User: The target is a HicB-like antitoxin from a toxin-antitoxin system, and the binder is a nanobody.

Target sequence: MNSMDYEVLLYKDEKGVFIAECVDLPGCISDGKTKQEAITNIREAILAYLESIKKETNELHSKAEIIKITI

Starting nanobody: EVQLVESGGGLVQPGGSLRLSCAASGVTVSRYTVGWFRQAPGKGREFVATHVDTDYGGRTNYADSVKGRFTISRDNAGNSVYLQMNSLRAEDTAVYYCLFSNLVRRPGKGYEFYWGQGTQVTVSS

Folding the sequences together gives this model.
Amino acid sequence: MNSMDYEVLLYKDEKGVFIAECVDLPGCISDGKTKQEAITNIREAILAYLESIKKETNELHSKAEIIKITI
Amino acid sequence: EVQLVESGGGLVQPGGSLRLSCAASGVTVSRYTVGWFRQAPGKGREFVATHVDTDYGGRTNYADSVKGRFTISRDNAGNSVYLQMNSLRAEDTAVYYCLFSNLVRRPGKGYEFYWGQGTQVTVSS
């Protein structure tokens, strides 16, 4: 079974909103009105973040031609 | 229509400096977490720096390999993001891409990831 563990920092802001920040993916932050909502939201944000990066990586490779050069 | 246009790349010697710019249109910089990523030939796109949405404290984060040498900044009035790169090394050679993302403001449905077309940075003597 493939699983990935991500560290999430969970805290409340001054307005009482729960903030979830993924330590392993800088800039990946979500919030929620409840702790559980923030956890659900950051899980979805992590998946979207990783998929976006994977998609961009694959686009570069599909535009490139790999050739071998012998000296 | 959202457009991100990077500029400022080029050929530079080791130890030199470059300043990358990312000019945005169709989106407002202040409403997004912004960042810089890079991709060297044969490698995946990797994190360089982010500047979190200003409504969430506006923190900056850097990859360990660039910390102390690179500085991300945003100019909300000019709707732009910058990456100041100092003490450049051969390992910094890559295509650099800017990223705008609304992860904080649109959790679940409607995540937006806007990537620029890239600007080449080559560090070589």

What is the site like?

Advisor: It spans a helical stretch, neighbouring strands and a short loop. Residues are numbered sequentially along each chain, not by an antibody scheme. All structures and outcomes here are model predictions, untested by experiment.

User: Each candidate changes the parent sequence, meaning the best nanobody so far. Is F113W, in CDR3, predicted to bind more or less avidly than the start?

Advisor: Less avidly. Neither design has a reliable pose, so contacts cannot explain why the larger ring fares worse.

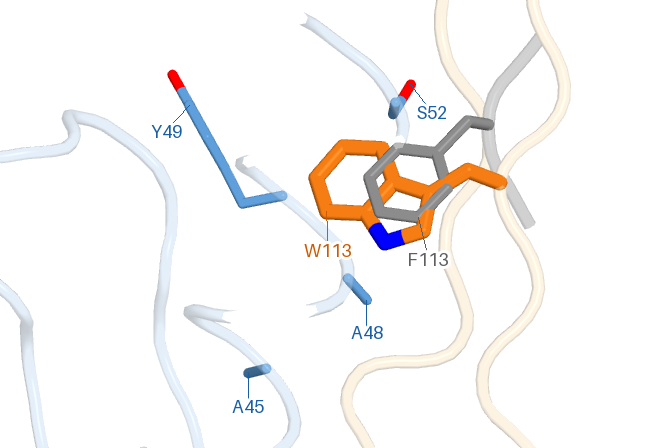
F113W near target Ala48, Tyr49 and Ser52, with the old side chain gray, the new one orange and target residues blue. Only one of the repeated predictions is pictured each time, with dashes for its possible hydrogen bonds; the text follows the consensus of the predictions, so the two can differ.

User: True or false: F113Y would outperform the parent sequence.

Advisor: False, it is predicted to underperform. With the added hydroxyl, the pose remains uncertain and offers no explanation.

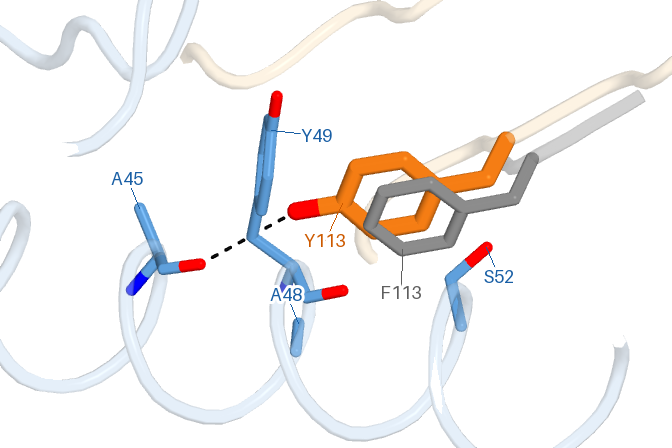
F113Y near target Ala48, Tyr49 and Ser52.

User: Where does T50S in CDR2 with Y111F in CDR3 stand?

Advisor: About level in predicted binding, so neither change is kept. A pose does emerge: Ser50 grazes the target's Pro26 and Gly27, while Phe111 rests on its Glu44, Ala45 and Ala48.

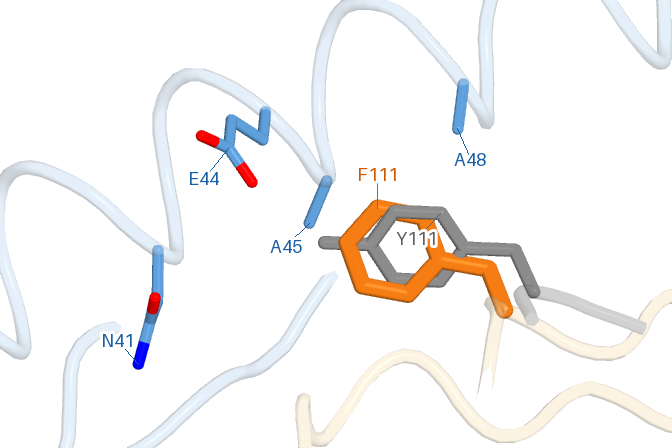
Y111F near target Glu44, Ala45 and Ala48.

User: Does Y111F alone bind more or less avidly in the model?

Advisor: More avidly, and it becomes the parent sequence. Phe111 covers the same helical patch, whose small alanines probably suit a ring without a polar hydroxyl. T50S apparently cancels that gain.

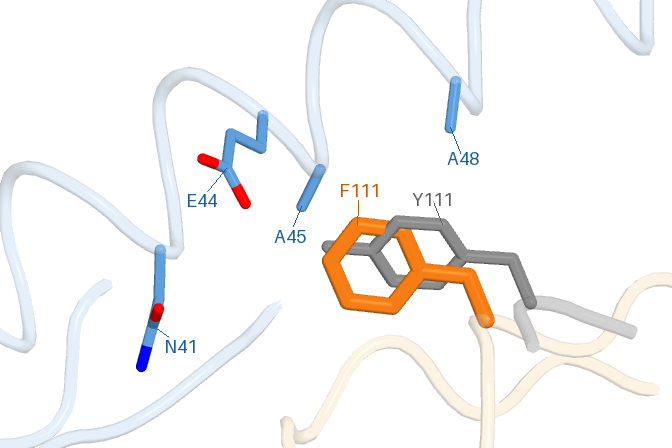
Y111F beside target Glu44, Ala45 and Ala48.

User: True or false: L103Q, F111R and F113D, all in CDR3, would improve on that.

Advisor: False, predicted binding is far weaker, with no dependable pose. In the parent sequence, Leu103 lies against target Cys28, Ala45 and Tyr49, and Phe113 against Ala48, Tyr49 and Ser52. Making these and Phe111 polar probably strips away a hydrophobic face.

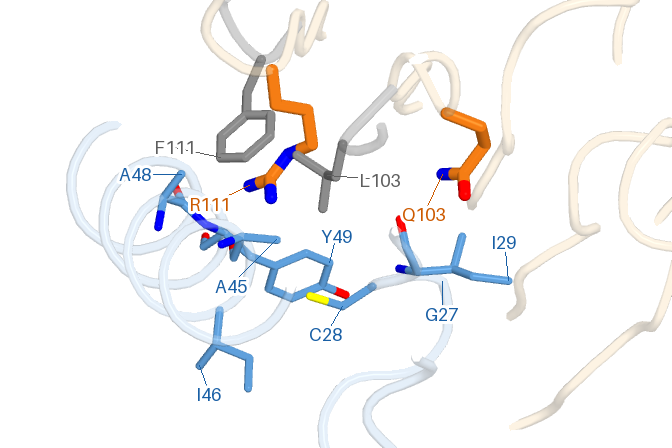
L103Q and F111R overlaid on the parent's pose, near target Cys28, Ala45 and Tyr49.

User: Where does F113L stand?

Advisor: Ahead in predicted binding, and it is kept. Leu113 still touches target Ala48 and Ser52, though not Tyr49 here. A smaller hydrophobic group may fit the helix better, but the contacts alone don't explain the gain.

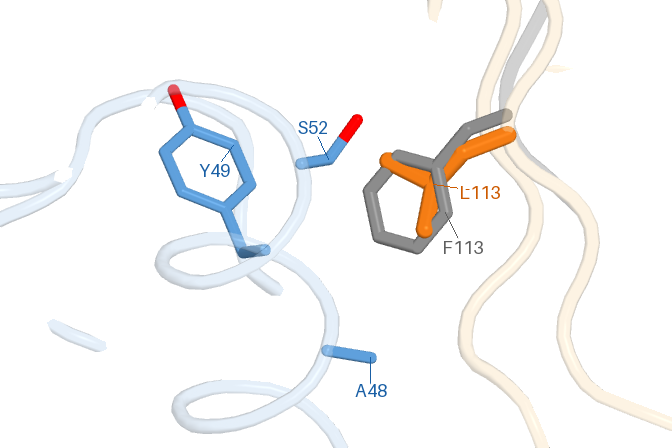
F113L near target Ala48, Tyr49 and Ser52.

User: Is Y56F, in CDR2, expected to bind more or less avidly?

Advisor: Far less avidly, and the pose becomes uncertain. Tyr56 sits on the target's Ile19, Ile29 and Asp31, hydrogen-bonding to the aspartate. Phenylalanine cannot make that bond, which seems important in this parent sequence.

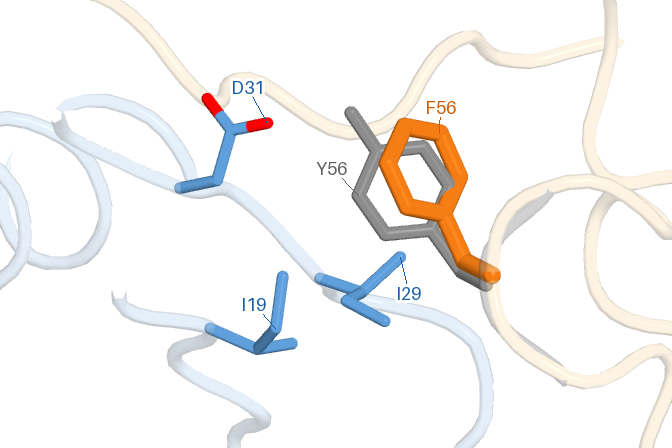
Y56F overlaid on the parent's pose, near target Ile19, Ile29 and Asp31.

User: True or false: T33V in CDR1 with R59Y in CDR2 would outperform the parent sequence.

Advisor: False, it is predicted to do far worse, without a clear pose. Thr33 touches target Gly27, and Arg59 forms a salt bridge with target Glu21. Losing that charge pair is a plausible cause, though neither change is isolated.

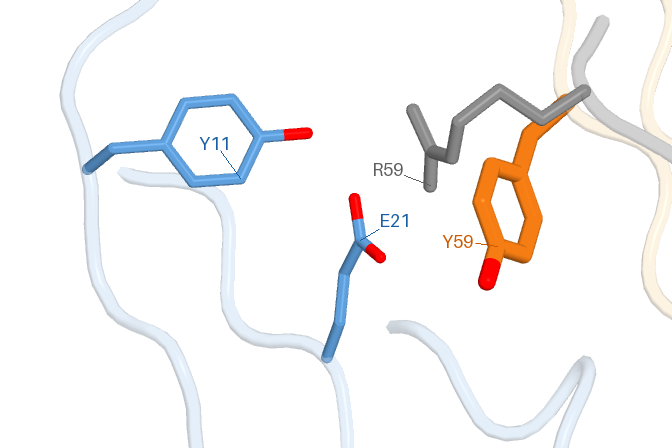
R59Y overlaid on the parent's pose, near target Tyr11 and Glu21.

User: Where does Y56R stand?

Advisor: Behind in predicted binding. Arg56 makes a salt bridge to target Asp31 and still touches Ile29, but leaves Ile19. The charge pair apparently cannot make up for the ring's packing.

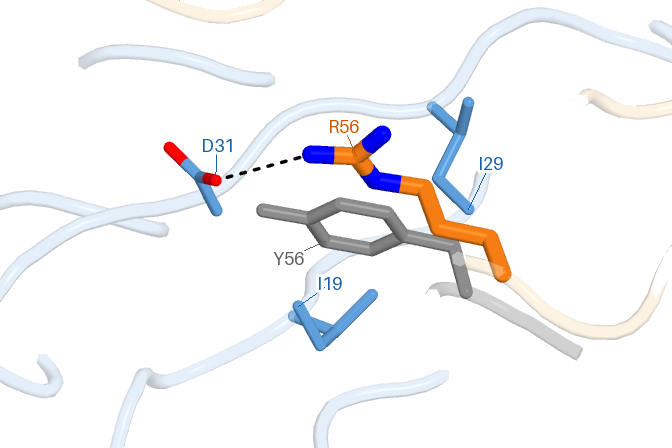
Y56R near target Ile19, Ile29 and Asp31.

User: With Y56L, R59F and L113I, is modelled binding stronger or weaker?

Advisor: Far weaker, with no reliable pose. The bonds to target Asp31 from position 56 and to Glu21 from position 59 are no longer possible, and the branching at 113 shifts. Any of these could contribute.

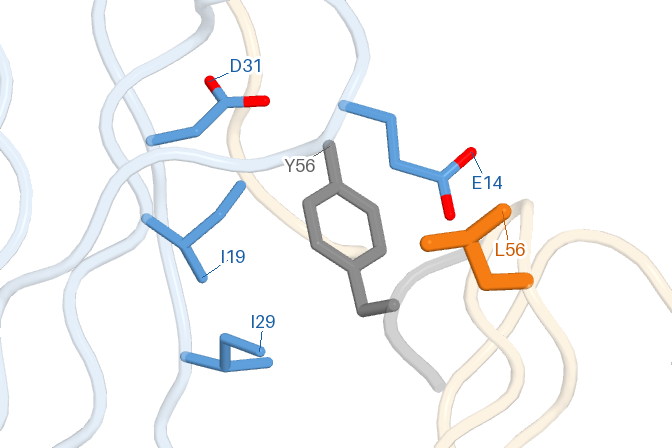
Y56L overlaid on the parent's pose, near target Ile19, Ile29 and Asp31.

User: True or false: L103I with F111Y would beat the parent sequence.

Advisor: False, it is predicted to fall far short, and no clear pose remains. Branching nearer the backbone may disturb Leu103's packing and its backbone hydrogen bond to target Ser30, while F111Y undoes an earlier gain.

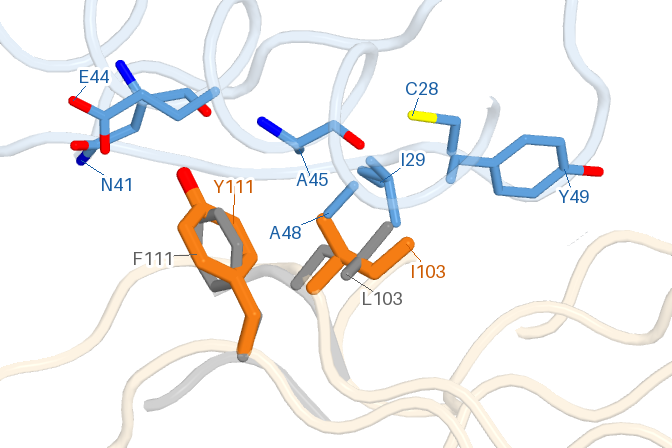
L103I and F111Y overlaid on the parent's pose, near target Cys28, Glu44 and Ala45.

User: Where does the CDR2 combination D53S, D55R and Y56F stand?

Advisor: Ahead in predicted binding, so all three carry forward. Neither original aspartate touches the target steadily, nor does Ser53. Arg55 now pairs with target Asp31, while the nanobody's Arg106 loses its own salt bridge there. Phe56 retains contact with Ile19 and Ile29. Since Y56F fares badly alone, its neighbours probably compensate, by engaging Asp31 or shedding negative charge.

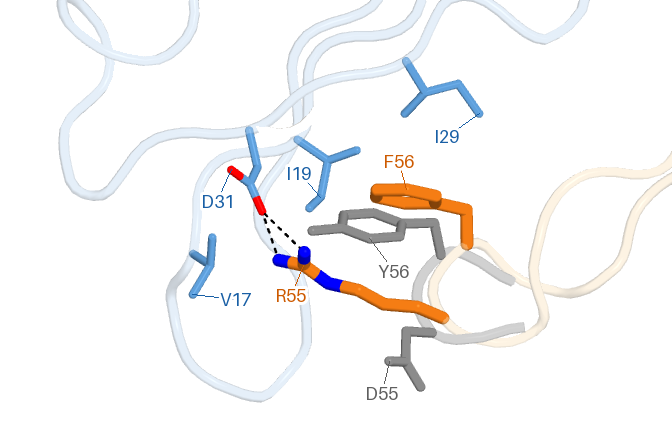
Y56F and D55R near target Ile19, Ile29 and Asp31.

User: Is L103Y with F111D predicted to bind more or less avidly?

Advisor: Far less avidly, with no settled pose. Tyrosine may crowd Leu103's place against target Cys28 and Ala45, and Asp111 would replace a packed ring with a negative charge beside target Glu44.

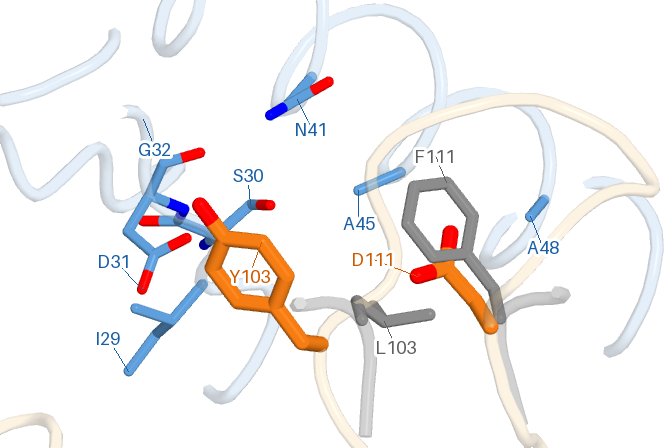
L103Y and F111D overlaid on the parent's pose, near target Ser30, Ala45 and Ala48.

User: True or false: R105L, in CDR3, would outperform the parent sequence.

Advisor: False, predicted binding drops sharply and the pose becomes unreliable. Arg105 lies against target Asn41 and forms a salt bridge with Glu44. Leucine offers no charge, suggesting that this pairing matters.

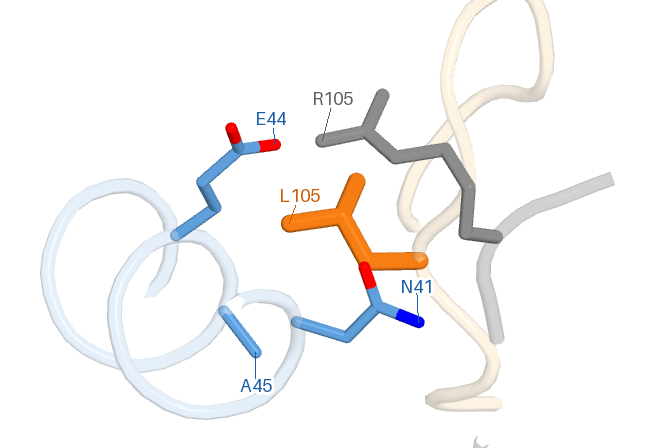
R105L near target Asn41 and Glu44.

User: Where does S101T with L113Q, both in CDR3, stand?

Advisor: Far behind in predicted binding, without a dependable pose. Ser101 only brushes target Gly27, whereas Leu113 here meets Ala48, Tyr49 and Ser52. A polar amide may suit that patch poorly, though threonine could share the blame.

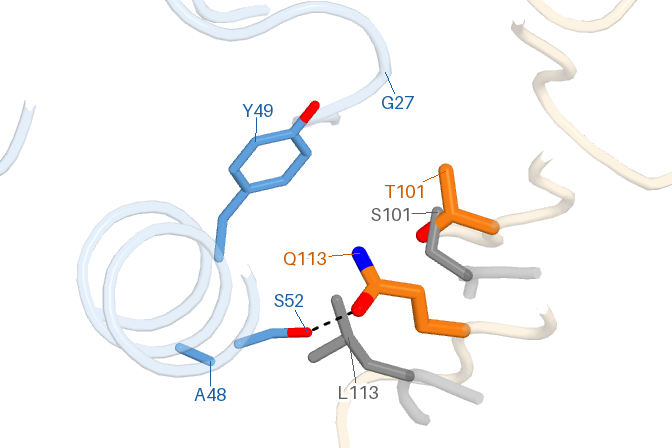
L113Q and S101T near target Gly27, Ala48, Tyr49 and Ser52.

User: Are T50I and V52W in CDR2, together with R105Q, expected to strengthen or weaken binding?

Advisor: To weaken it greatly, leaving the pose uncertain. Thr50 touches target Pro26 and Val52 touches Ile29, so larger groups may crowd them. Glutamine also gives up the salt bridge to target Glu44.

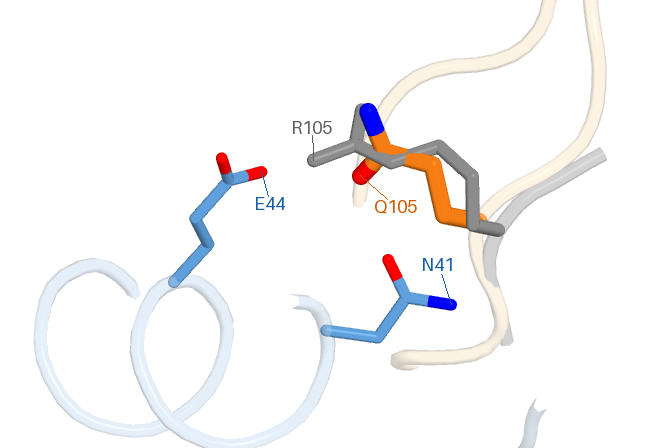
R105Q near target Asn41 and Glu44.

User: True or false: T33N with S101F would outperform the parent sequence.

Advisor: True, by prediction, and both are kept. Where Thr33 simply touches target Gly27, Asn33 hydrogen-bonds to its backbone. Phe101 reaches across Gly27 and Tyr49, although the nanobody's Val52 loses contact with Ile29. Glycine's lack of a side chain plausibly leaves room for both, but their separate contributions are unknown.

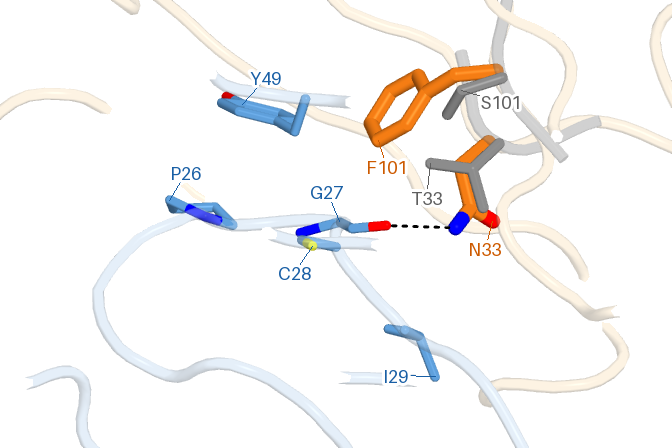
S101F and T33N near target Gly27, Ile29 and Tyr49.

User: Where does the combination R55P, F56L and L113F stand?

Advisor: Far behind in predicted binding. Pro55 meets target Tyr11, Asp13 and Ile19 instead of pairing with Asp31, and Leu56 leaves the two isoleucines for Tyr11. Phe113 adds contact with target Tyr49 as the nanobody's Phe37 loses it. The new packing apparently cannot replace the old CDR2 contacts.

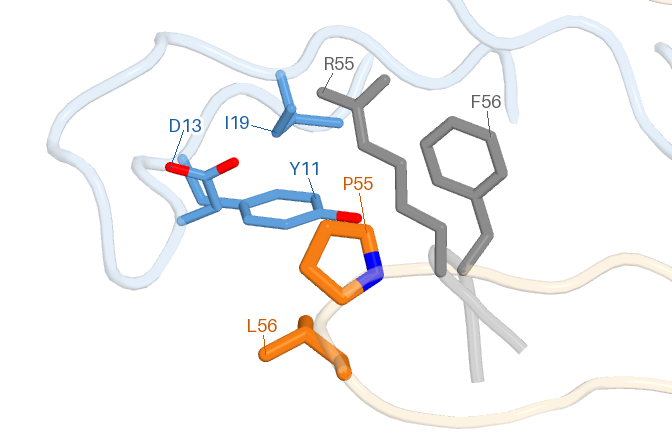
R55P and F56L, with the old binder overlaid on the new pose, near target Tyr11, Asp13 and Ile19.

User: Does N33G with R55L bind more or less avidly in the model?

Advisor: Far less avidly, with no clear pose. Both the hydrogen bond to target Gly27 and the salt bridge to Asp31 lose their nanobody side chains, and either loss could be responsible.

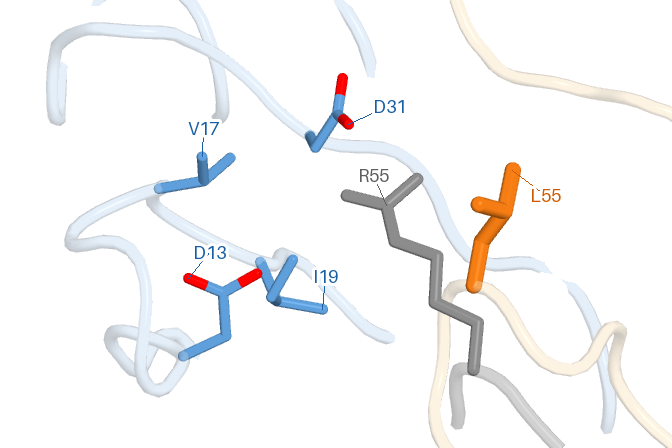
R55L near target Val17, Ile19 and Asp31.

User: Which design is best overall?

Advisor: The one carrying T33N, D53S, D55R, Y56F, S101F, Y111F and F113L. It is predicted to bind far better than the start, with moderate confidence in its interface.

Final nanobody: EVQLVESGGGLVQPGGSLRLSCAASGVTVSRYNVGWFRQAPGKGREFVATHVSTRFGGRTNYADSVKGRFTISRDNAGNSVYLQMNSLRAEDTAVYYCLFFNLVRRPGKGFELYWGQGTQVTVSS

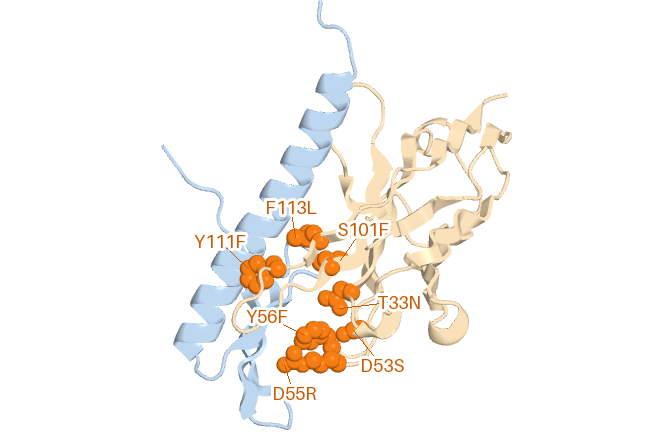
The whole final complex, with the target pale blue, the nanobody pale orange and the changed side chains as orange spheres.

User: What does this target want from a binder?

Advisor: The predictions favor hydrophobic packing flanked by positive charges. The nanobody's Phe101, Leu103, Phe111 and Leu113 cover the target's Gly27, Cys28, Ala45, Ala48 and Tyr49, while Phe56 covers Ile19 and Ile29. Arginines at 55, 59 and 105 pair with target Asp31, Glu21 and Glu44, and Asn33 bonds to the Gly27 backbone. Framework residues, including Phe37, Arg45 and Trp115, extend the interface along the helix, though no candidate changes them.

The predictions disfavor a hydroxyl on the ring at 111, aromatics at 113, removing the arginines, and combinations that put polar or charged groups at 103, 111 and 113. Phenylalanine at 56 is favored only alongside Ser53 and Arg55, so that position needs judging together with its neighbours.